Mutations in a minibinder against a Fructilactobacillus sigma-70 region 2 protein

The target was the RNA polymerase sigma-70 region 2 domain-containing protein from Fructilactobacillus.

Target sequence: MQEIENSSDAFQFMLKGDHEVVVYGVLKSLNIRPFHDNYQDLVQDGRLAFVAAYDKYPHERENQKKMLNYIYQSVRWQILDGLRQTNRISAKNAGWGG

Starting sequence of the 80-residue minibinder: SMSKEELIKLLKEILGEVIEEAKENANTQEIFAAYLKKIFRIIDSYAFILKGQHGETDELNQQIKDVKKEFLSRLLALNQ

In silico complex, binder last:
């Protein structure tokens, strides 16, 4: 009853304790720093990926450590997939002189 | 310059205005998601300023988290 009135369980879980750190931890593990051009967009994408992973988690949610590991991996894959799409790094694959 | 408490108060006032705007305008899931991102983006912007001016402390981090919880709750209640 109170969970229905207060928010989606996924968002509440993300903000409980330090679980939101997963988003920042993923970005840090990918060497994405606050000065990255798209940092704020990636942070918001990470939050939405967290919530989606929570909702799609295929097991009972009582084992929070296992669920957080699943969420971490899911957020990481989503961020990497987004980077692959937005990465117009033709500069990495071609000469850069100009 | 504004104190930590004054900046947090201003942040909450601005977020309250965003919630009122969302009440009138978030009539699709796409628009609702845009307001969700707007709420978090505003909070992230103020958190950046606050940490730069007053240092990143456990107290400040908890205050920012409390703001996130309050305004996320209020926004999600509109979507029921």
């Amino acid at each position: 009853m109170q969970e229905i009135e207060n928010s989606s369980d996924a968002f509440q879980f993300m903000l409980k304790g330090d679980h939101e750190v997963v988003v920042y931890g993923v970005l840090k593990s990918l060497n994405i720093r606050p000065f990255h051009d798209n940092y704020q967009d990636l942070v918001q994408d990470g939050r939405l990926a967290f919530v989606a992973a929570y909702d799609k988690y295929p097991h009972e949610r009582e084992n929070q450590k296992k669920m957080l590991n699943y969420i971490y991996q899911s957020v990481r894959w989503q961020i990497l997939d987004g980077l692959r799409q937005t990465n117009r790094i033709s500069a990495k694959n071609a000469g850069w002189g100009g | 310059s504004m104190s930590k408490e004054e900046l947090i108060k201003l942040l909450k006032e601005i977020l309250g205005e965003v919630i009122e705007e969302a009440k009138e305008n978030a009539n699709t899931q796409e628009i609702f998601a845009a307001y969700l991102k707007k709420i978090f983006r505003i909070i992230d912007s103020y958190a950046f300023i606050l940490k730069g001016q007053h240092g990143e402390t456990d107290e400040l981090n908890q205050q920012i988290k409390d703001v996130k919880k309050e305004f996320l709750s209020r926004l999600l209640a509109l979507n029921q």

All structures and binding outcomes described here were predicted computationally, and none was measured.

The first mutant carried proline in place of Gln29 and valine in place of Phe40, both in the binder's second helix. Gln29 had no steady contact with the target, whereas Phe40 lay against target Arg47. The pair was predicted to be a large regression from the starting design, which remained the working design. No reliable bound structure emerged. Valine may have been too short to replace the ring, or proline may have disturbed the helix.

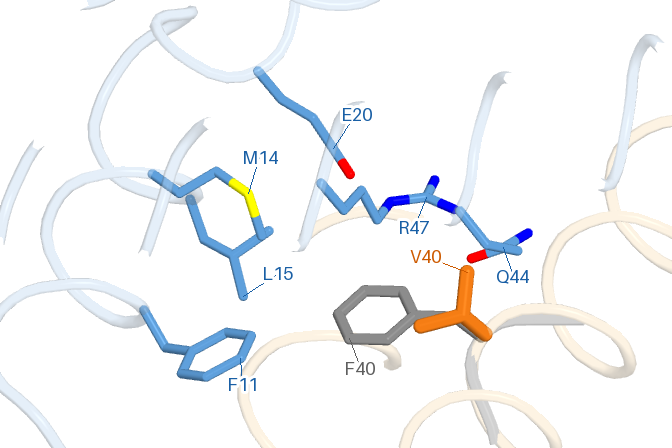
Valine in place of Phe40, overlaid on the earlier pose, with the old side chain gray, the new one orange, and target residues including Phe11 and Arg47 blue. In every panel, a dashed line is a polar contact in that particular model; the discussion ignores those that don't recur across predictions.

The next mutant had arginine in place of Lys37, which rested on target Leu48, and tyrosine in place of Leu72, which met target Phe11 from the third helix. When these mutations were modeled, the complex was greatly destabilized, and the binder could not be placed with confidence. Arginine preserved the charge, making the bulkier, more polar tyrosine the likelier cause, although neither was tested alone.

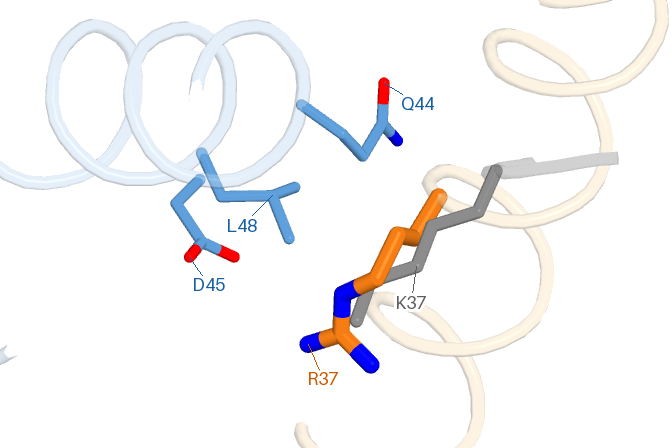
Arginine in place of Lys37, with target Gln44, Asp45 and Leu48.

Valine was then tried in place of Asp44, a second-helix residue that formed a hydrogen bond with target Gln44 and a salt bridge with target Arg47. Bearing this mutation, the binder was predicted to bind less strongly. Its new contacts were uncertain, but a valine side chain can make neither polar interaction, which probably explained the loss.

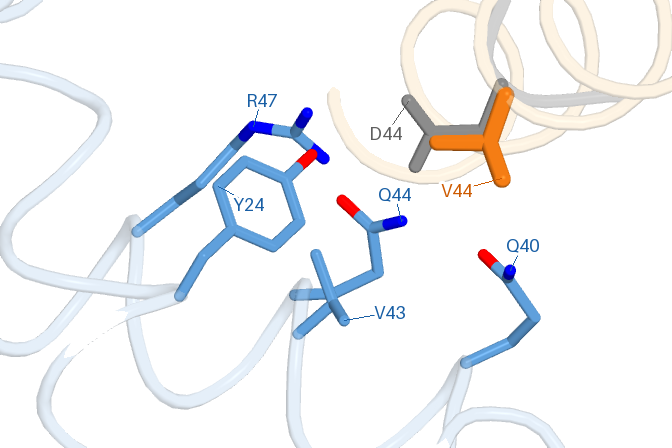
Valine in place of Asp44, overlaid on the earlier pose beside target Gln44 and Arg47.

Asparagine in place of Phe40 and arginine in place of Asp44 together altered the ring and the carboxylate that met target Arg47. The computed verdict was severe impairment, with no dependable binding geometry. Plausibly, asparagine offered too little nonpolar surface while arginine brought a like charge toward Arg47, but their shares could not be separated.

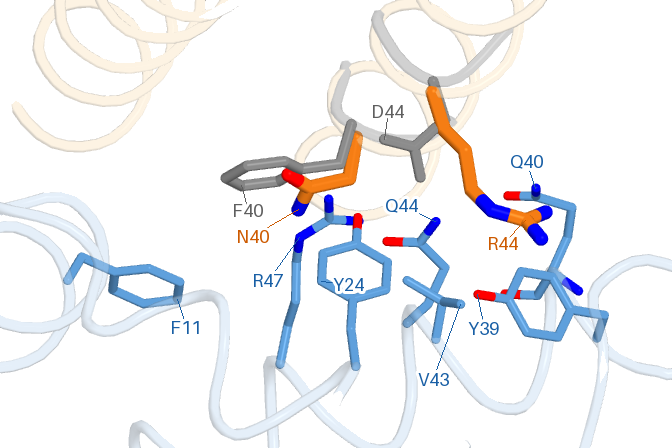
Asparagine in place of Phe40 and arginine in place of Asp44, overlaid on the earlier pose near target Phe11, Gln44 and Arg47.

Serine in place of Leu72 changed only the leucine that met target Phe11 from the middle of the third helix. This mutant was predicted to fall far below the working design, and its position on the target was unresolved. A small polar side chain presumably could not cover the aromatic ring as leucine had.

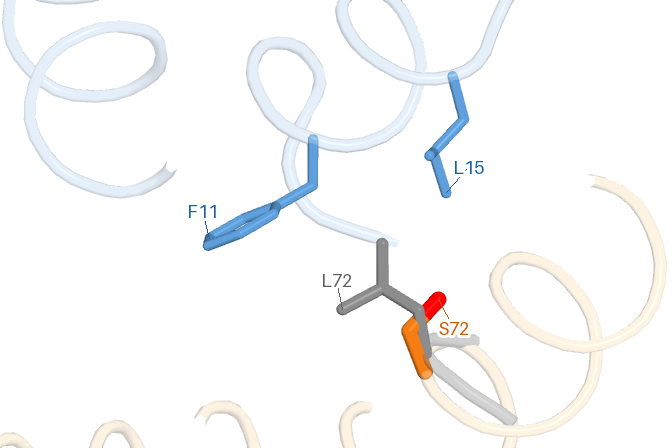
Serine in place of Leu72, overlaid on the earlier pose beside target Phe11 and Leu15.

Alanine in place of Arg41, the second-helix partner in a salt bridge with target Asp41, was combined with valine in place of Asp44, the partner of target Gln44 and Arg47. The modeled complex was destabilized, and its contacts could not be assigned. Although neither new side chain could form a salt bridge, the loss resembled that with valine alone, leaving the contribution of Arg41 unclear.

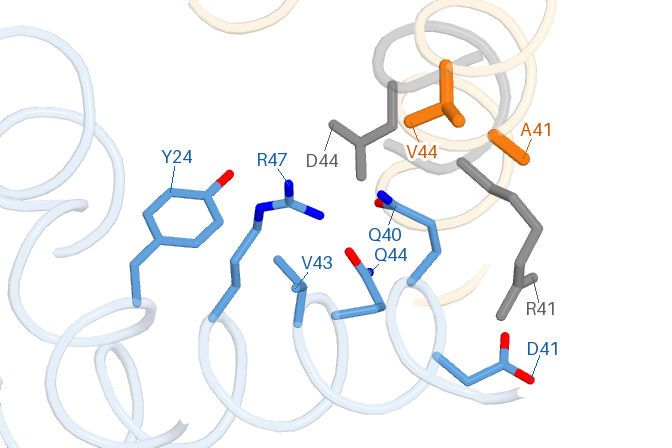
Alanine in place of Arg41 and valine in place of Asp44, with target Asp41, Gln44 and Arg47.

Another mutant put histidine in place of Phe40, whose ring lay along target Arg47. With histidine, the binder was expected to bind far less strongly, and no convincing bound arrangement was found. Since histidine is also aromatic, the position seemed to need the greater size or hydrophobicity of phenylalanine.

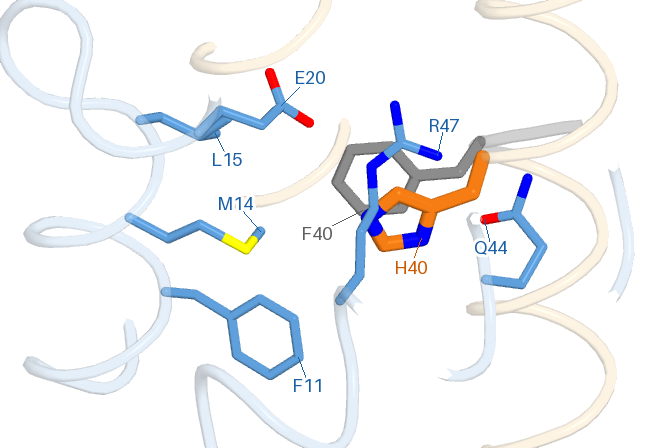
Histidine in place of Phe40, overlaid on the earlier pose among target Phe11, Met14, Leu15 and Arg47.

Valine in place of Asp44 was next paired with glycine in place of Leu72. The aspartate had engaged target Gln44 and Arg47, and the leucine target Phe11. The prediction was a severe impairment, without a trustworthy structure. The loss exceeded that with valine alone, suggesting an added cost from glycine, which offers no side chain for packing and tends to loosen helices.

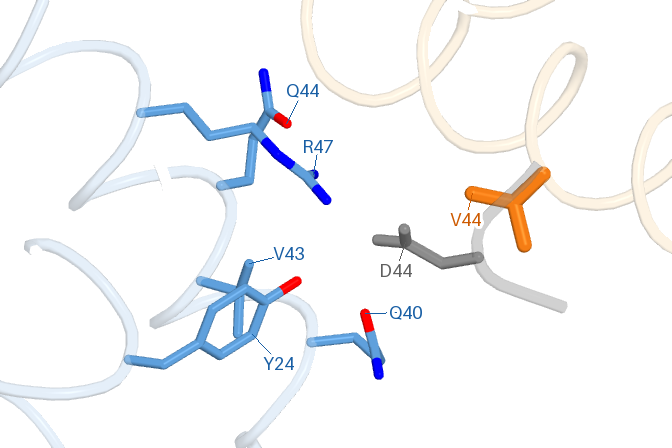
Valine in place of Asp44, with target Tyr24, Gln44 and Arg47.

Lysine was introduced in place of Leu36, which contacted target Phe11 from the second helix. The computed result was a large step back from the working design. The bound geometry was uncertain, but burying a charged group beside an aromatic, nonpolar surface was probably costly.

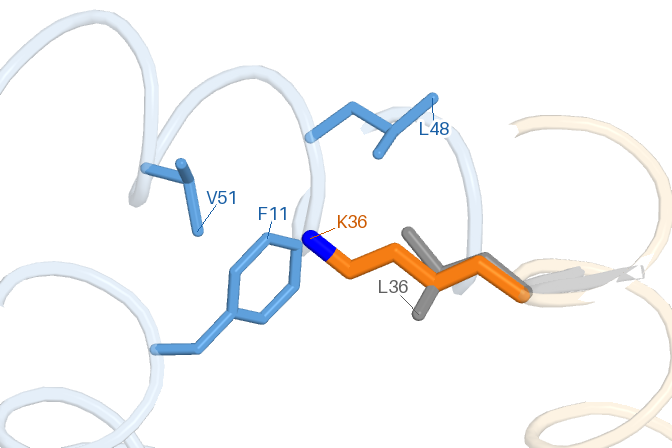
Lysine in place of Leu36, overlaid on the earlier pose near target Phe11, Leu48 and Val51.

The following mutant had aspartate in place of both Asn27, in a loop, and Ser73, in the third helix. Neither original residue touched the target consistently. When the pair was modeled, the complex was essentially unaffected, and the mutations were not kept. Binder Asp27 still lacked a steady contact and Asp73 only grazed target Gln12, so both charges apparently lay too far out to matter much.

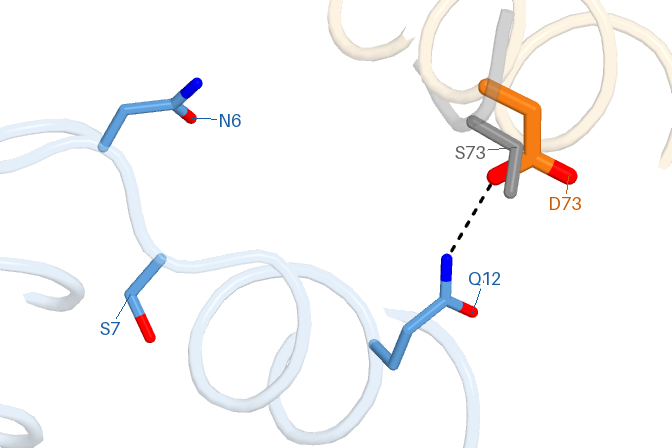
Aspartate in place of Ser73, with target Asn6, Ser7 and Gln12.

Isoleucine was tried in place of Lys69, a third-helix residue that just brushed target Leu15. Bearing this mutation, the binder was predicted to bind more strongly, and it became the working design. Ile69 settled against target Leu15 and Lys16. A branched nonpolar side chain probably suited the leucine and the hydrocarbon portion of Lys16, and removing a positive charge near that lysine may also have helped.

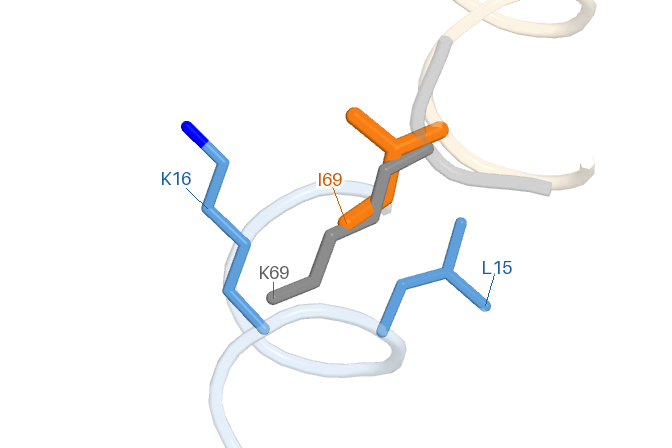
Isoleucine in place of Lys69, with target Leu15 and Lys16.

With Ile69 retained, phenylalanine was put in place of Leu72, which adjoined target Phe11. The verdict for predicted binding was impairment. Phe72 made no lasting contact with the target, so the two rings did not pair. Hydrophobicity alone seemed insufficient here, perhaps because a large flat ring fitted poorly in the space leucine had occupied.

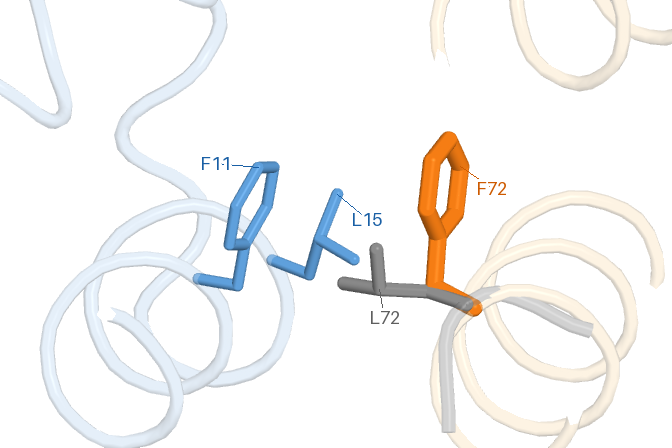
Phenylalanine in place of Leu72, with target Phe11 and Leu15.

Tyrosine in place of Asp44 changed the binder's link to target Gln44 and Arg47. It was predicted to be a major regression from the working design and yielded no well-defined complex. Tyrosine can form hydrogen bonds but is bulky and uncharged, so the result, like that with valine, pointed to a need for a compact acidic group.

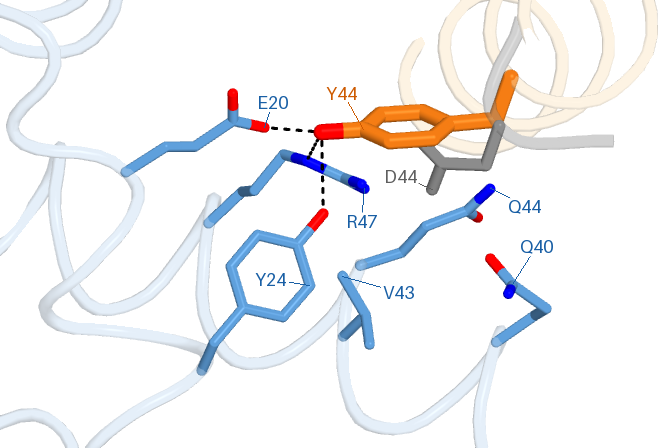
Tyrosine in place of Asp44, with target Tyr24, Gln44 and Arg47.

Lysine in place of Asp44, again opposite target Gln44 and Arg47, came with methionine in place of Leu76, a third-helix neighbor of target Phe11. In the model, the complex was strongly destabilized, and no contacts could be read reliably. Charge reversal beside Arg47 was a likely cause, given the other mutants at binder position 44, though methionine may have contributed.

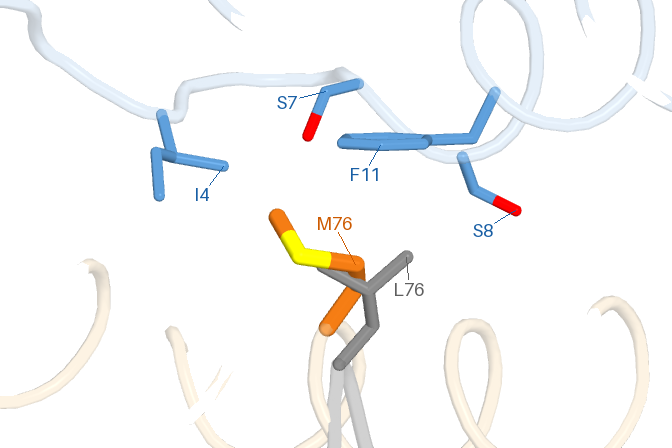
Methionine in place of Leu76, with target Ile4, Ser8 and Phe11.

The next mutant carried isoleucine in place of Ala33, in the second helix, and alanine in place of Asn79, in the third. Neither original residue had a regular partner on the target. This binder was predicted to bind more strongly, and both mutations joined Ile69 in the working design. Ile33 lightly touched target Leu48, as Ala79 did target Ile4. Extra nonpolar surface may have helped, but such marginal contacts did not fully explain the gain or identify its source.

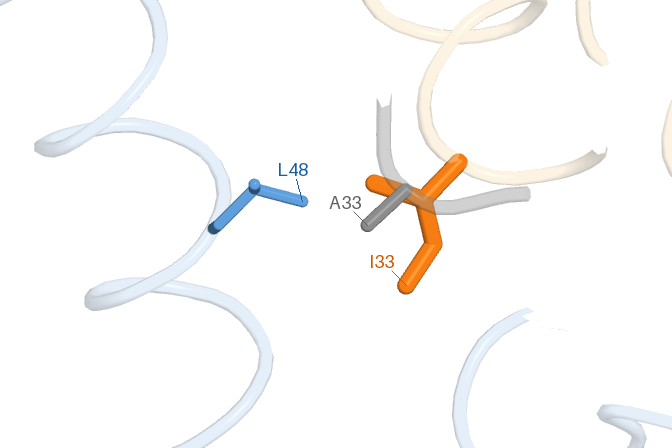
Isoleucine in place of Ala33, with target Leu48.

Proline in place of Leu36 and isoleucine in place of Leu72 then altered leucines that both leaned on target Phe11. The computed verdict was a large improvement, and both mutations were carried forward. Pro36 kept the contact with Phe11, while Ile72 reached target Leu15 as well as Phe11. Isoleucine's different branching may have improved the fit without adding bulk. Proline often disrupts helices, but it may have been accommodated this early in the second helix, and unlike lysine it kept the site nonpolar. Neither mutation could be credited alone.

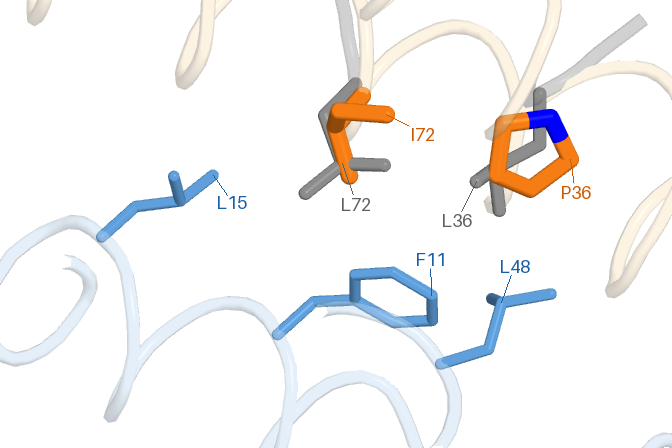
Proline in place of Leu36 and isoleucine in place of Leu72, with target Phe11, Leu15 and Leu48.

In this working design, leucine in place of Phe32, a second-helix contact of target Ile4, was combined with glutamate in place of Arg41, which formed a salt bridge with target Asp41. The mutant was a predicted regression. Leu32 still lay against Ile4, whereas Glu41 lost the bridge and only skimmed target Gln44. Exchanging an attractive charge for a repulsive one was a plausible cause, although the smaller leucine could also have mattered.

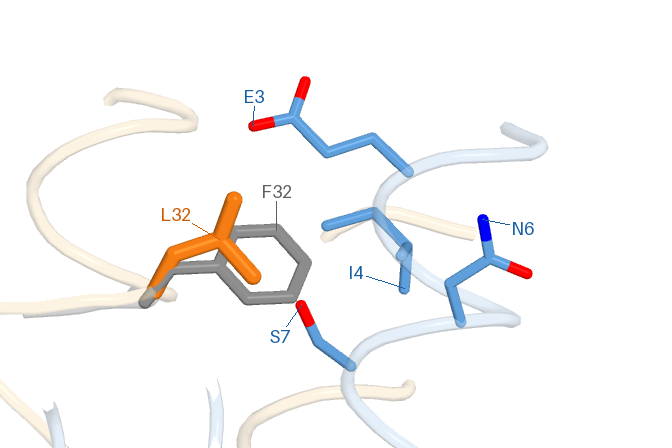
Leucine in place of Phe32, with target Glu3, Ile4 and Ser7.

Leucine was then put in place of Lys68. This third-helix lysine lay across target Leu15 and Glu20 and formed a salt bridge with the glutamate, while sitting close to the like charge of target Arg47. When leucine was modeled, the complex was greatly destabilized and lacked a reliable geometry. The bridge to Glu20 apparently outweighed any repulsion from Arg47.

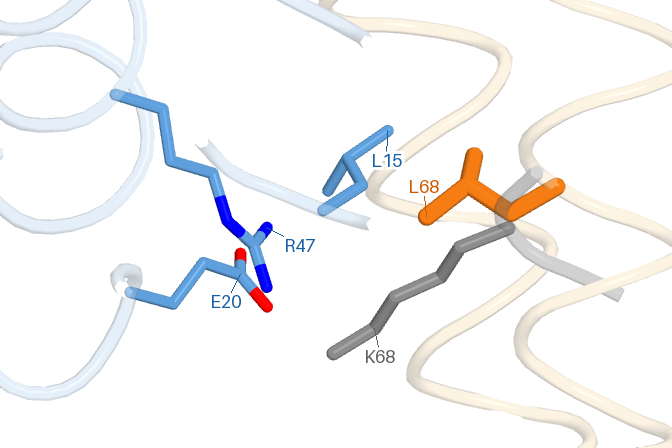
Leucine in place of Lys68, with target Leu15, Glu20 and Arg47.

Alanine in place of Ile33, which by now rested against target Leu48, was paired with serine in place of Lys68, the partner of target Leu15 and Glu20. Bearing both, the binder was predicted to bind far less strongly. Ala33 scarcely reached Leu48, and Ser68 kept contact with Leu15 but lost Glu20. The missing salt bridge fitted the result with leucine at binder position 68, though reduced packing at position 33 may have added to the loss.

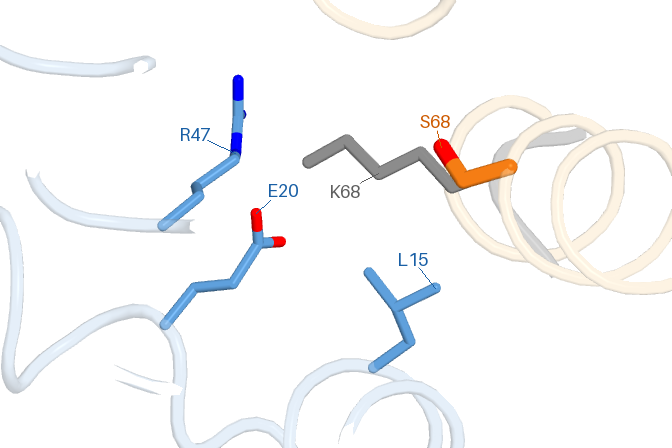
Serine in place of Lys68, with target Leu15, Glu20 and Arg47.

The best design overall thus differed from the start by Ile33, Pro36, Ile69, Ile72 and Ala79. It was predicted to bind far better than the starting design, with a confidently modeled interface.

Its sequence was: SMSKEELIKLLKEILGEVIEEAKENANTQEIFIAYPKKIFRIIDSYAFILKGQHGETDELNQQIKDVKIEFISRLLALAQ

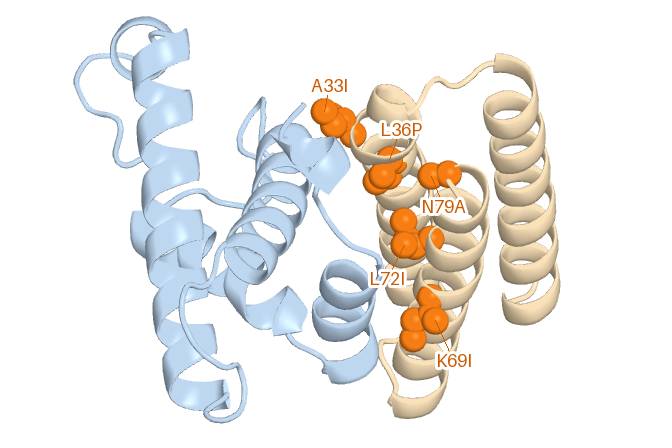
The whole final complex, with the target pale blue, the binder pale orange, and side chains that differ from the start as orange spheres.

The predictions favored a binder whose second and third helices covered target Phe11 and Leu15 with closely fitting nonpolar side chains. They preferred phenylalanine at binder position 40, which in the best design contacted target Phe11, Met14, Leu15 and Arg47, and isoleucine at 69, against target Leu15 and Lys16. Position 72 suited a medium-sized aliphatic residue, with the best result from Ile72 together with Pro36. Binder Phe32, Ile33 and Leu76 extended this surface to target Ile4, Leu48 and Ser8, respectively, although their individual contributions were not isolated.

Around that surface, the predictions favored complementary charges, most clearly binder Asp44 opposite target Arg47 and Gln44, and binder Lys68 opposite target Glu20. Salt bridges from binder Lys37, Arg41 and Lys65 to target Asp45, Asp41 and Asp18, respectively, were also modeled, with less evidence that each was needed. The changes to avoid, on these predictions, were smaller or more polar residues at binder position 40, aromatic or very small residues at 72, lysine at 36, and loss of the negative charge at 44 or the positive charge at 68.